# Side-chain chemistry at an antibody interface with a DUF3768 protein

A tyrosine at the very end of the target chain offered a binder both an aromatic ring and a terminal stretch of polar backbone. The target was a bacterial DUF3768 domain-containing protein, and the site also included nonpolar strand residues and loops rich in acids and histidines.

Target sequence: MSHDTDLIRSLNDDLRKHLIGGGAVMTPGVAALGQSFVERAVKTLAAFDDFHHANDPHQEHDMGVFEIDGHALMFKIDYYDKTLQYHSPDPANPKVTERVITLMLAEEY

Starting antibody Fv: VH: QVQLVQSGAEVKKPGASVKVSCKASGYTFDYYFLHWVRQAPGQGLEWMGYIIINLDFTKYNEKFKGKATMTSDTSASTAYMELSSLRSDDTAVYYCARLPHSGKDRDYWGQGTTVTVSS VL: DIVMTQSPSTLSASVGDRVTITCKASQSIRYYLAWYQQKPGKAPKLLISDAGTLHSGVPSRFSGSGSGTEFTLTISSLQPDDFATYFCQQSIKVPFTFGQGTKLEIK

Binder residues are marked VH or VL, and numbering is sequential along each chain. All structures were modelled, and every verdict on binding was a prediction drawn from those models, with nothing measured. Each mutant was compared with the parent, meaning the best design up to that point.

## 1. Leucines at VH 30 and VH 101

With leucine in place of both VH Asp30 and VH His101, the mutant underperformed in silico. In the parent, Asp30 of CDR-H1 rested against target His52, and His101 of CDR-H3 against target Met63. The mutant could not be placed reliably on the target, so neither change could be singled out, and both were dropped.

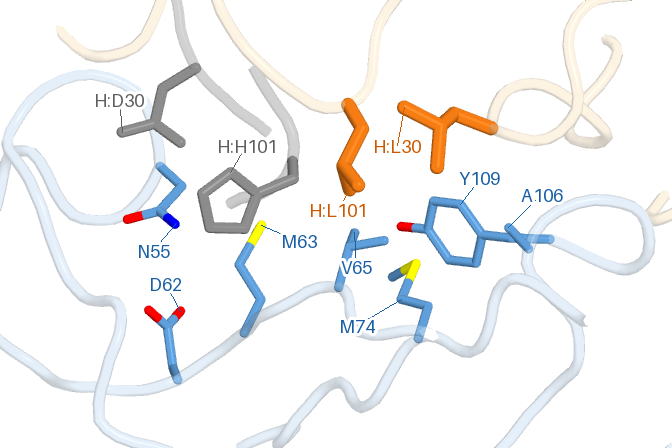
Leucine in place of VH His101 and VH Asp30, with old side chains gray, new ones orange, and target residues including Met63, Met74 and Tyr109 blue. In every panel, a dashed line is a polar contact in that particular model; a bond that most other predictions lack is treated as absent in the text.

## 2. Phenylalanine at VH 98

Phenylalanine in place of VH Arg98 was predicted to be damaging. This CDR-H3 arginine only grazed target Ala54, Asn55 and Pro57, and the mutant's position was uncertain, so contacts explained little. The arginine, which stayed, may have helped shape its own loop.

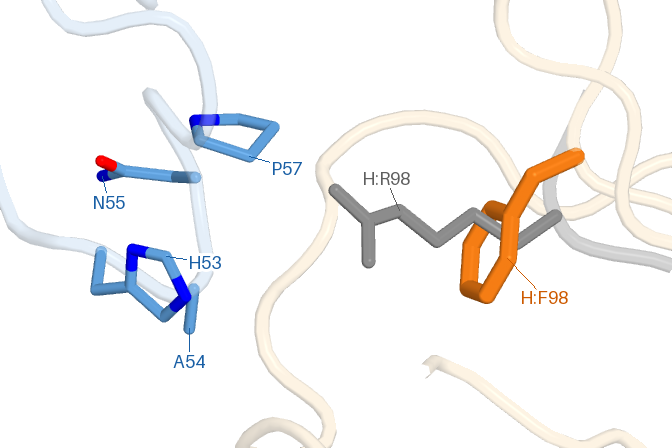
Phenylalanine in place of VH Arg98, with target Ala54, Asn55 and Pro57.

## 3. Glutamate at VH 30, leucine at VL 92

Glutamate in place of VH Asp30, together with leucine in place of VL Ile92, came out behind in the prediction. Asp30 had touched target His52, whereas Ile92 in CDR-L3 had no lasting target contact. No dependable model showed why such conservative changes hurt, and the parent was retained.

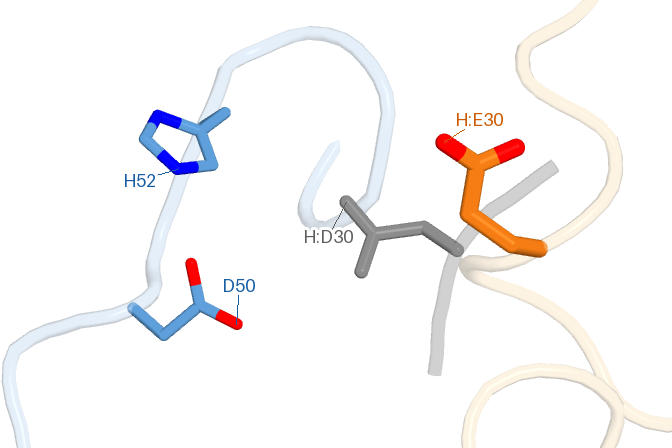
Glutamate in place of VH Asp30, with target Asp50 and His52.

## 4. Leucine at VH 31

The predicted effect of leucine in place of VH Tyr31 was negative. This CDR-H1 tyrosine merely brushed target Asn55, and the mutant lacked a trustworthy binding geometry. The loss went unexplained, and tyrosine was kept.

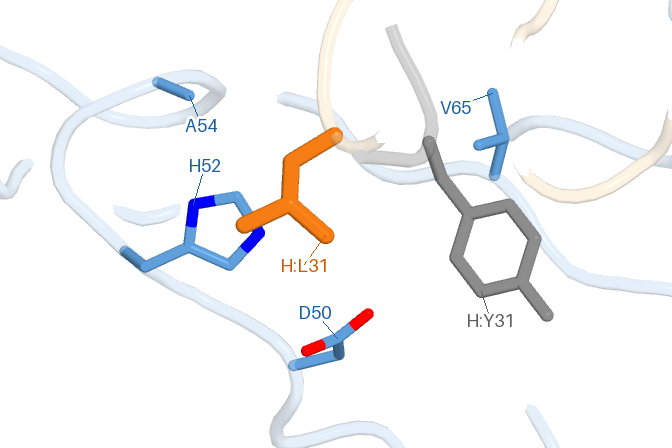
Leucine in place of VH Tyr31, overlaid on the parent's pose, with target Asp50, His52, Ala54 and Val65.

## 5. Glutamate at VH 30 alone

On its own, glutamate in place of VH Asp30 was predicted to be tolerated, about level with the parent, which stayed. Whether the longer acid still met target His52 was unresolved. The result suggested that mutant 3 had suffered from VL Leu92 or from the combination.

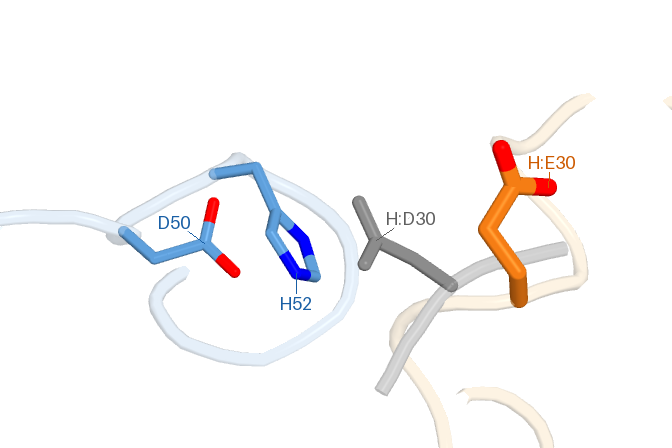
Glutamate in place of VH Asp30, shown with target Asp50 and His52.

## 6. Arginine at VH 102, lysine at VL 32

Arginine in place of VH Ser102, with lysine in place of VL Tyr32, outperformed the parent in silico by a wide margin. The CDR-H3 serine had scarcely reached target Asp62. Arginine formed salt bridges with target Asp56 and Asp62, hydrogen-bonded to the backbone of Asn55, and lay against Asp62 and Met63. Its long reach and broad, positively charged tip appeared well matched to this acidic loop.

In CDR-L1, Tyr32 had hydrogen-bonded to target Asp78 and Tyr80. Lysine instead made a salt bridge with Asp78, although it sat near the like charge of target Lys76. This comparison could not divide the credit, and both changes entered the new parent.

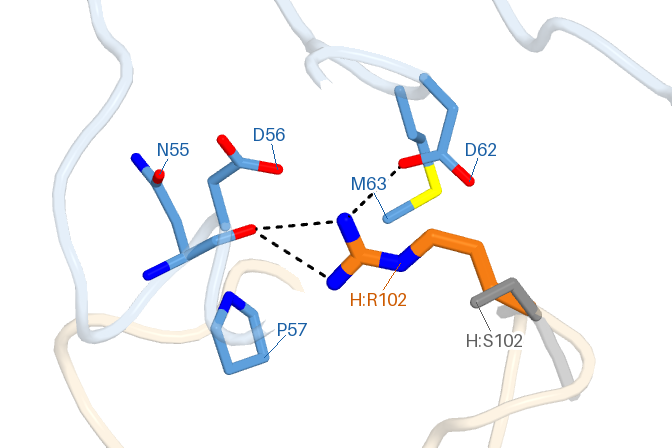
Arginine in place of VH Ser102, with target Asn55, Asp56, Asp62 and Met63.

## 7. Glycine at VH 105

Glycine in place of VH Asp105 underperformed in silico. The aspartate had only skimmed target Pro57 and His58, and glycine still skimmed His58, but its CDR-H3 neighbours rearranged. VH His101 lost hydrogen bonds to target Lys76 and Tyr109. VH Arg102 lost its bond to the target Asn55 backbone, while gaining one to the Ile77 backbone and a salt bridge with Asp78. Glycine's flexibility may have unsettled the loop, and the change was discarded.

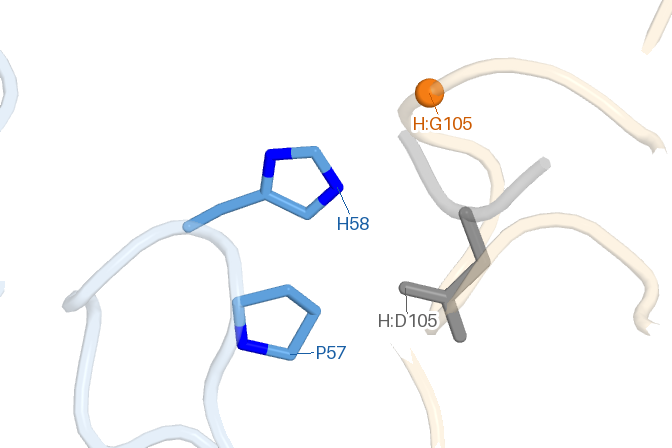
Glycine in place of VH Asp105, with target Pro57 and His58.

## 8. Glycines at VH 55 and VH 102

Glycine in place of both VH Leu55 and VH Arg102 was predicted to be severely damaging. Leu55 in CDR-H2 had covered target Val65 and Ala72, while Arg102 had engaged the acidic loop. Removing both side chains presumably sacrificed nonpolar contact and charge pairing together, though no reliable complex confirmed this. The parent stood.

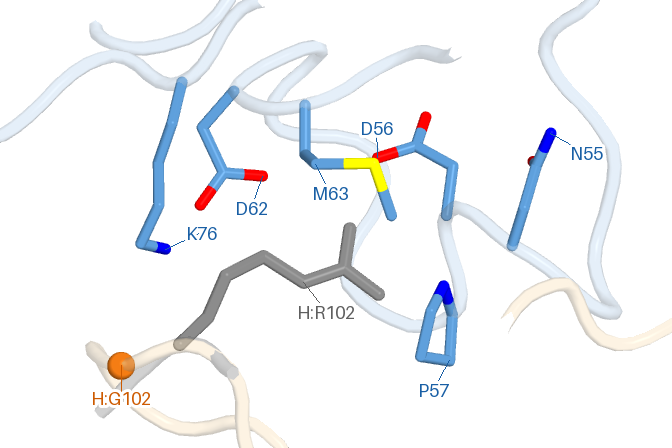
Glycine in place of VH Arg102, with target Asn55, Asp56, Asp62 and Met63.

## 9. Serine at VH 102

Serine in place of VH Arg102 came out far behind in the prediction. The salt bridges to target Asp56 and Asp62, the Asn55 backbone bond and the Met63 contact all vanished, leaving a faint touch on Asp62. Because VL Lys32 remained, this reversal isolated arginine as a major contributor to predicted binding, and arginine was kept.

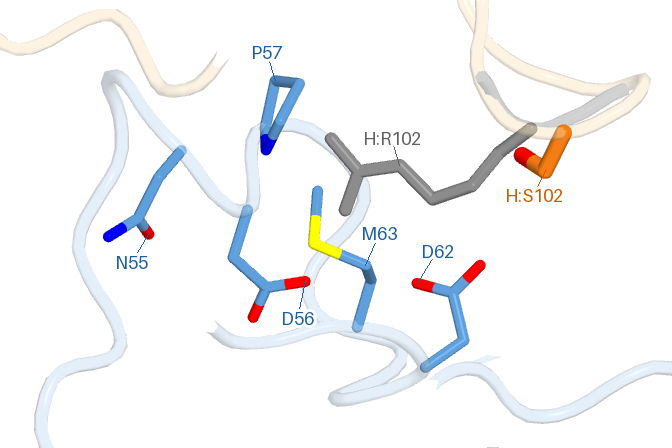
Serine in place of VH Arg102, with target Asn55, Asp56, Asp62 and Met63.

## 10. Isoleucine at VH 57, glycine at VL 30

Isoleucine in place of VH Phe57 and glycine in place of VL Arg30 had a strongly negative predicted effect. The CDR-H2 phenylalanine had lain across target Ala72, Ala106 and Glu107, and the CDR-L1 arginine had leaned on and hydrogen-bonded to target Tyr80. The mutant's placement was doubtful, and either change could have been responsible. Neither was adopted.

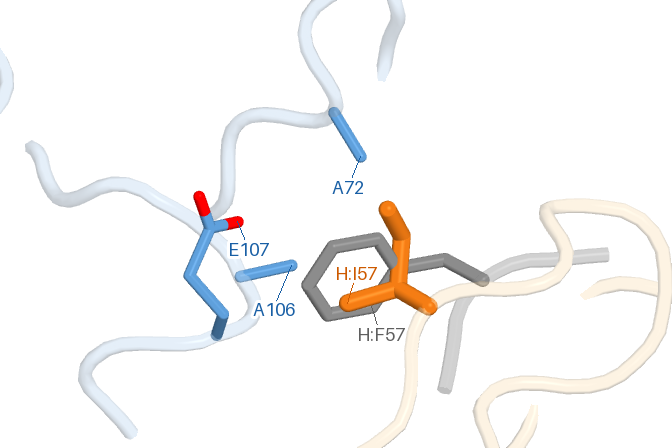
Isoleucine in place of VH Phe57, with target Ala72, Ala106 and Glu107.

## 11. Lysine at VH 57, threonine at VL 30

With lysine in place of VH Phe57 and threonine in place of VL Arg30, the mutant greatly underperformed in silico and was set aside. Lysine could in principle pair with target Glu107, but no credible model showed this. A flat ring may have covered target Ala72 and Ala106 better than lysine or isoleucine, although both mutants also altered the residue facing target Tyr80.

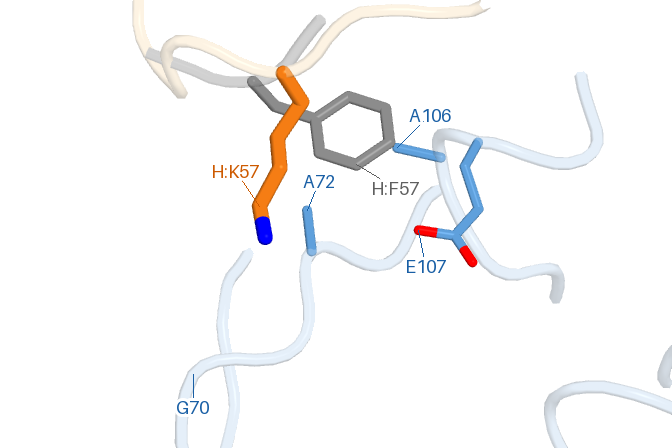
Lysine in place of VH Phe57, with target Gly70, Ala72, Ala106 and Glu107.

## 12. Serine at VL 94

Serine in place of VL Val94 was predicted to be highly advantageous. The CDR-L3 valine had simply rested on target Tyr109. Serine hydrogen-bonded to that terminal residue's backbone through both its own backbone and its hydroxyl. A small polar side chain seemed to suit the chain end better than a branched nonpolar one, and this mutant became the parent.

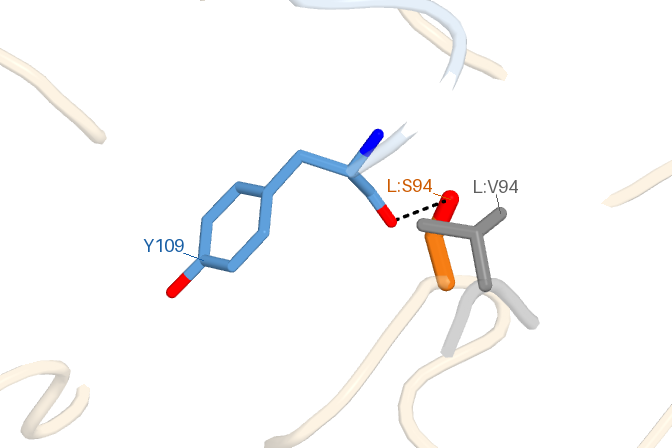
Serine in place of VL Val94, with target Tyr109.

## 13. Serine at VH 54, valine at VL 30

Serine in place of VH Asn54, with valine in place of VL Arg30, came out ahead in the prediction. In CDR-H2, asparagine had grazed target Asp50 and Val65, and serine grazed only Val65. Valine gave up arginine's hydrogen bond to target Tyr80 but nestled against Tyr80 and Gln85, suggesting that the bond was dispensable.

Elsewhere, VH Tyr32 gained a hydrogen bond to the target Met63 backbone, and VH Phe33 lost contact with target Val65. The two changes were carried forward together, their separate contributions unknown.

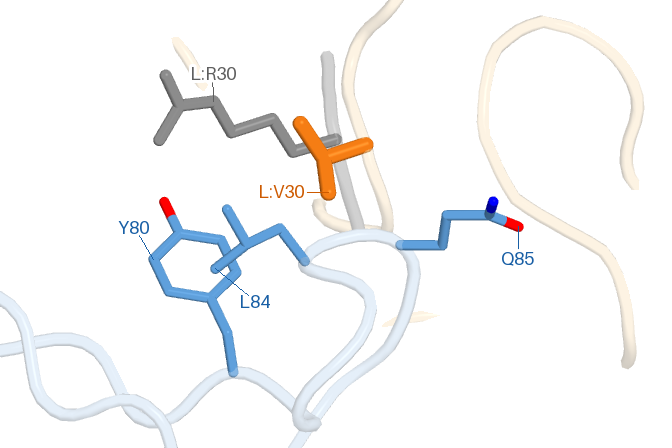
Valine in place of VL Arg30, with target Tyr80, Leu84 and Gln85.

## 14. Glutamates at VH 30 and VH 106

The predicted effect of glutamate in place of both VH Asp30 and VH Arg106 was roughly neutral. Position 30 lost its contact with target His52, and position 106 in CDR-H3 had no persistent target partner with either charge. Both appeared peripheral, and the parent was unchanged.

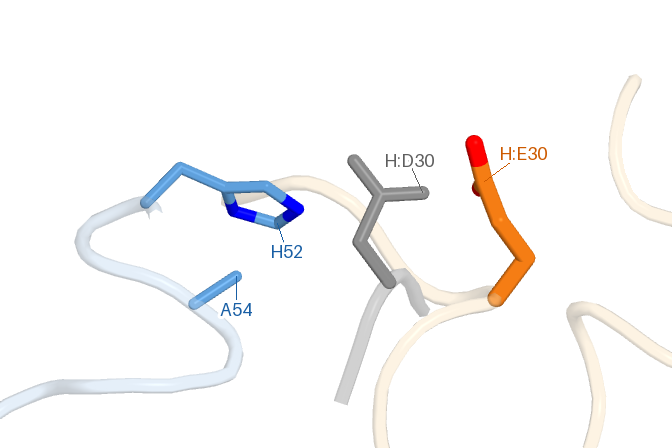
Glutamate in place of VH Asp30, with target His52 and Ala54.

## 15. Phenylalanine at VL 94

Phenylalanine in place of VL Ser94 was predicted to be damaging. It preserved the bond between backbones and pressed against target Tyr109, but the hydroxyl's hydrogen bond disappeared, and VH Phe33 lost its contact with Tyr109. As with valine, nonpolar contact apparently could not match serine's polar fit, so serine stayed.

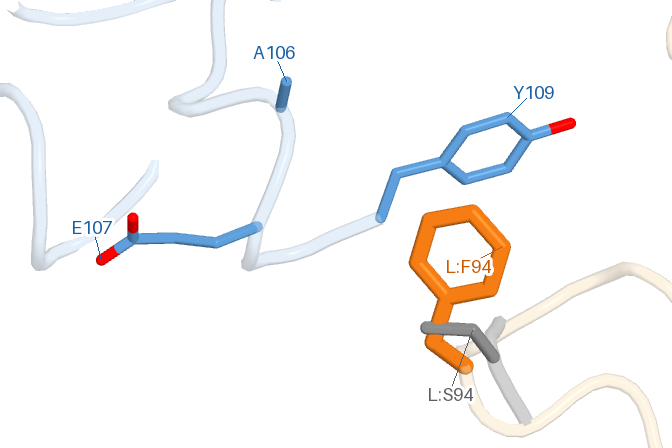
Phenylalanine in place of VL Ser94, with target Ala106, Glu107 and Tyr109.

## What the predictions favored

The best design overall was mutant 13, which far outperformed the start in silico and had a confidently modelled interface. It carried VH Ser54 and Arg102, with VL Val30, Lys32 and Ser94.

Final sequence: VH: QVQLVQSGAEVKKPGASVKVSCKASGYTFDYYFLHWVRQAPGQGLEWMGYIIISLDFTKYNEKFKGKATMTSDTSASTAYMELSSLRSDDTAVYYCARLPHRGKDRDYWGQGTTVTVSS VL: DIVMTQSPSTLSASVGDRVTITCKASQSIVYKLAWYQQKPGKAPKLLISDAGTLHSGVPSRFSGSGSGTEFTLTISSLQPDDFATYFCQQSIKSPFTFGQGTKLEIK

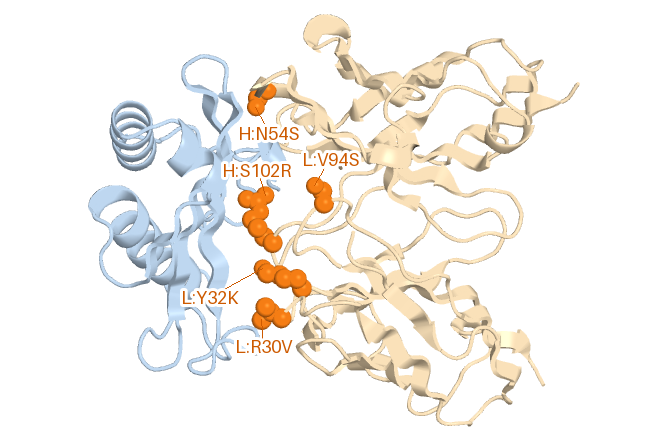
The whole final complex, with the target pale blue, the binder pale orange, and side chains that differ from the start as orange spheres.

The predictions most clearly favored arginine at VH 102, bridging target Asp56 and Asp62, and a small hydrogen-bonding serine at VL 94, meeting the backbone of target Tyr109. Around that tyrosine, the best design kept the rings of VH Phe33, Tyr50 and His101 and VL Phe96.

Less directly, paired changes supported nonpolar cover from VH Leu55 and Phe57 over target Val65, Ala72 and Ala106. They were also consistent with lysine at VL 32 facing target Asp78 and valine at VL 30 beside target Tyr80. Either acid served at VH 30.

The predictions disfavored small residues at VH 102, nonpolar bulk at VL 94 and glycine at VH 105. They also penalized leucine at VH 31 and phenylalanine at VH 98, so sparse contact with the target did not make a position safe to change.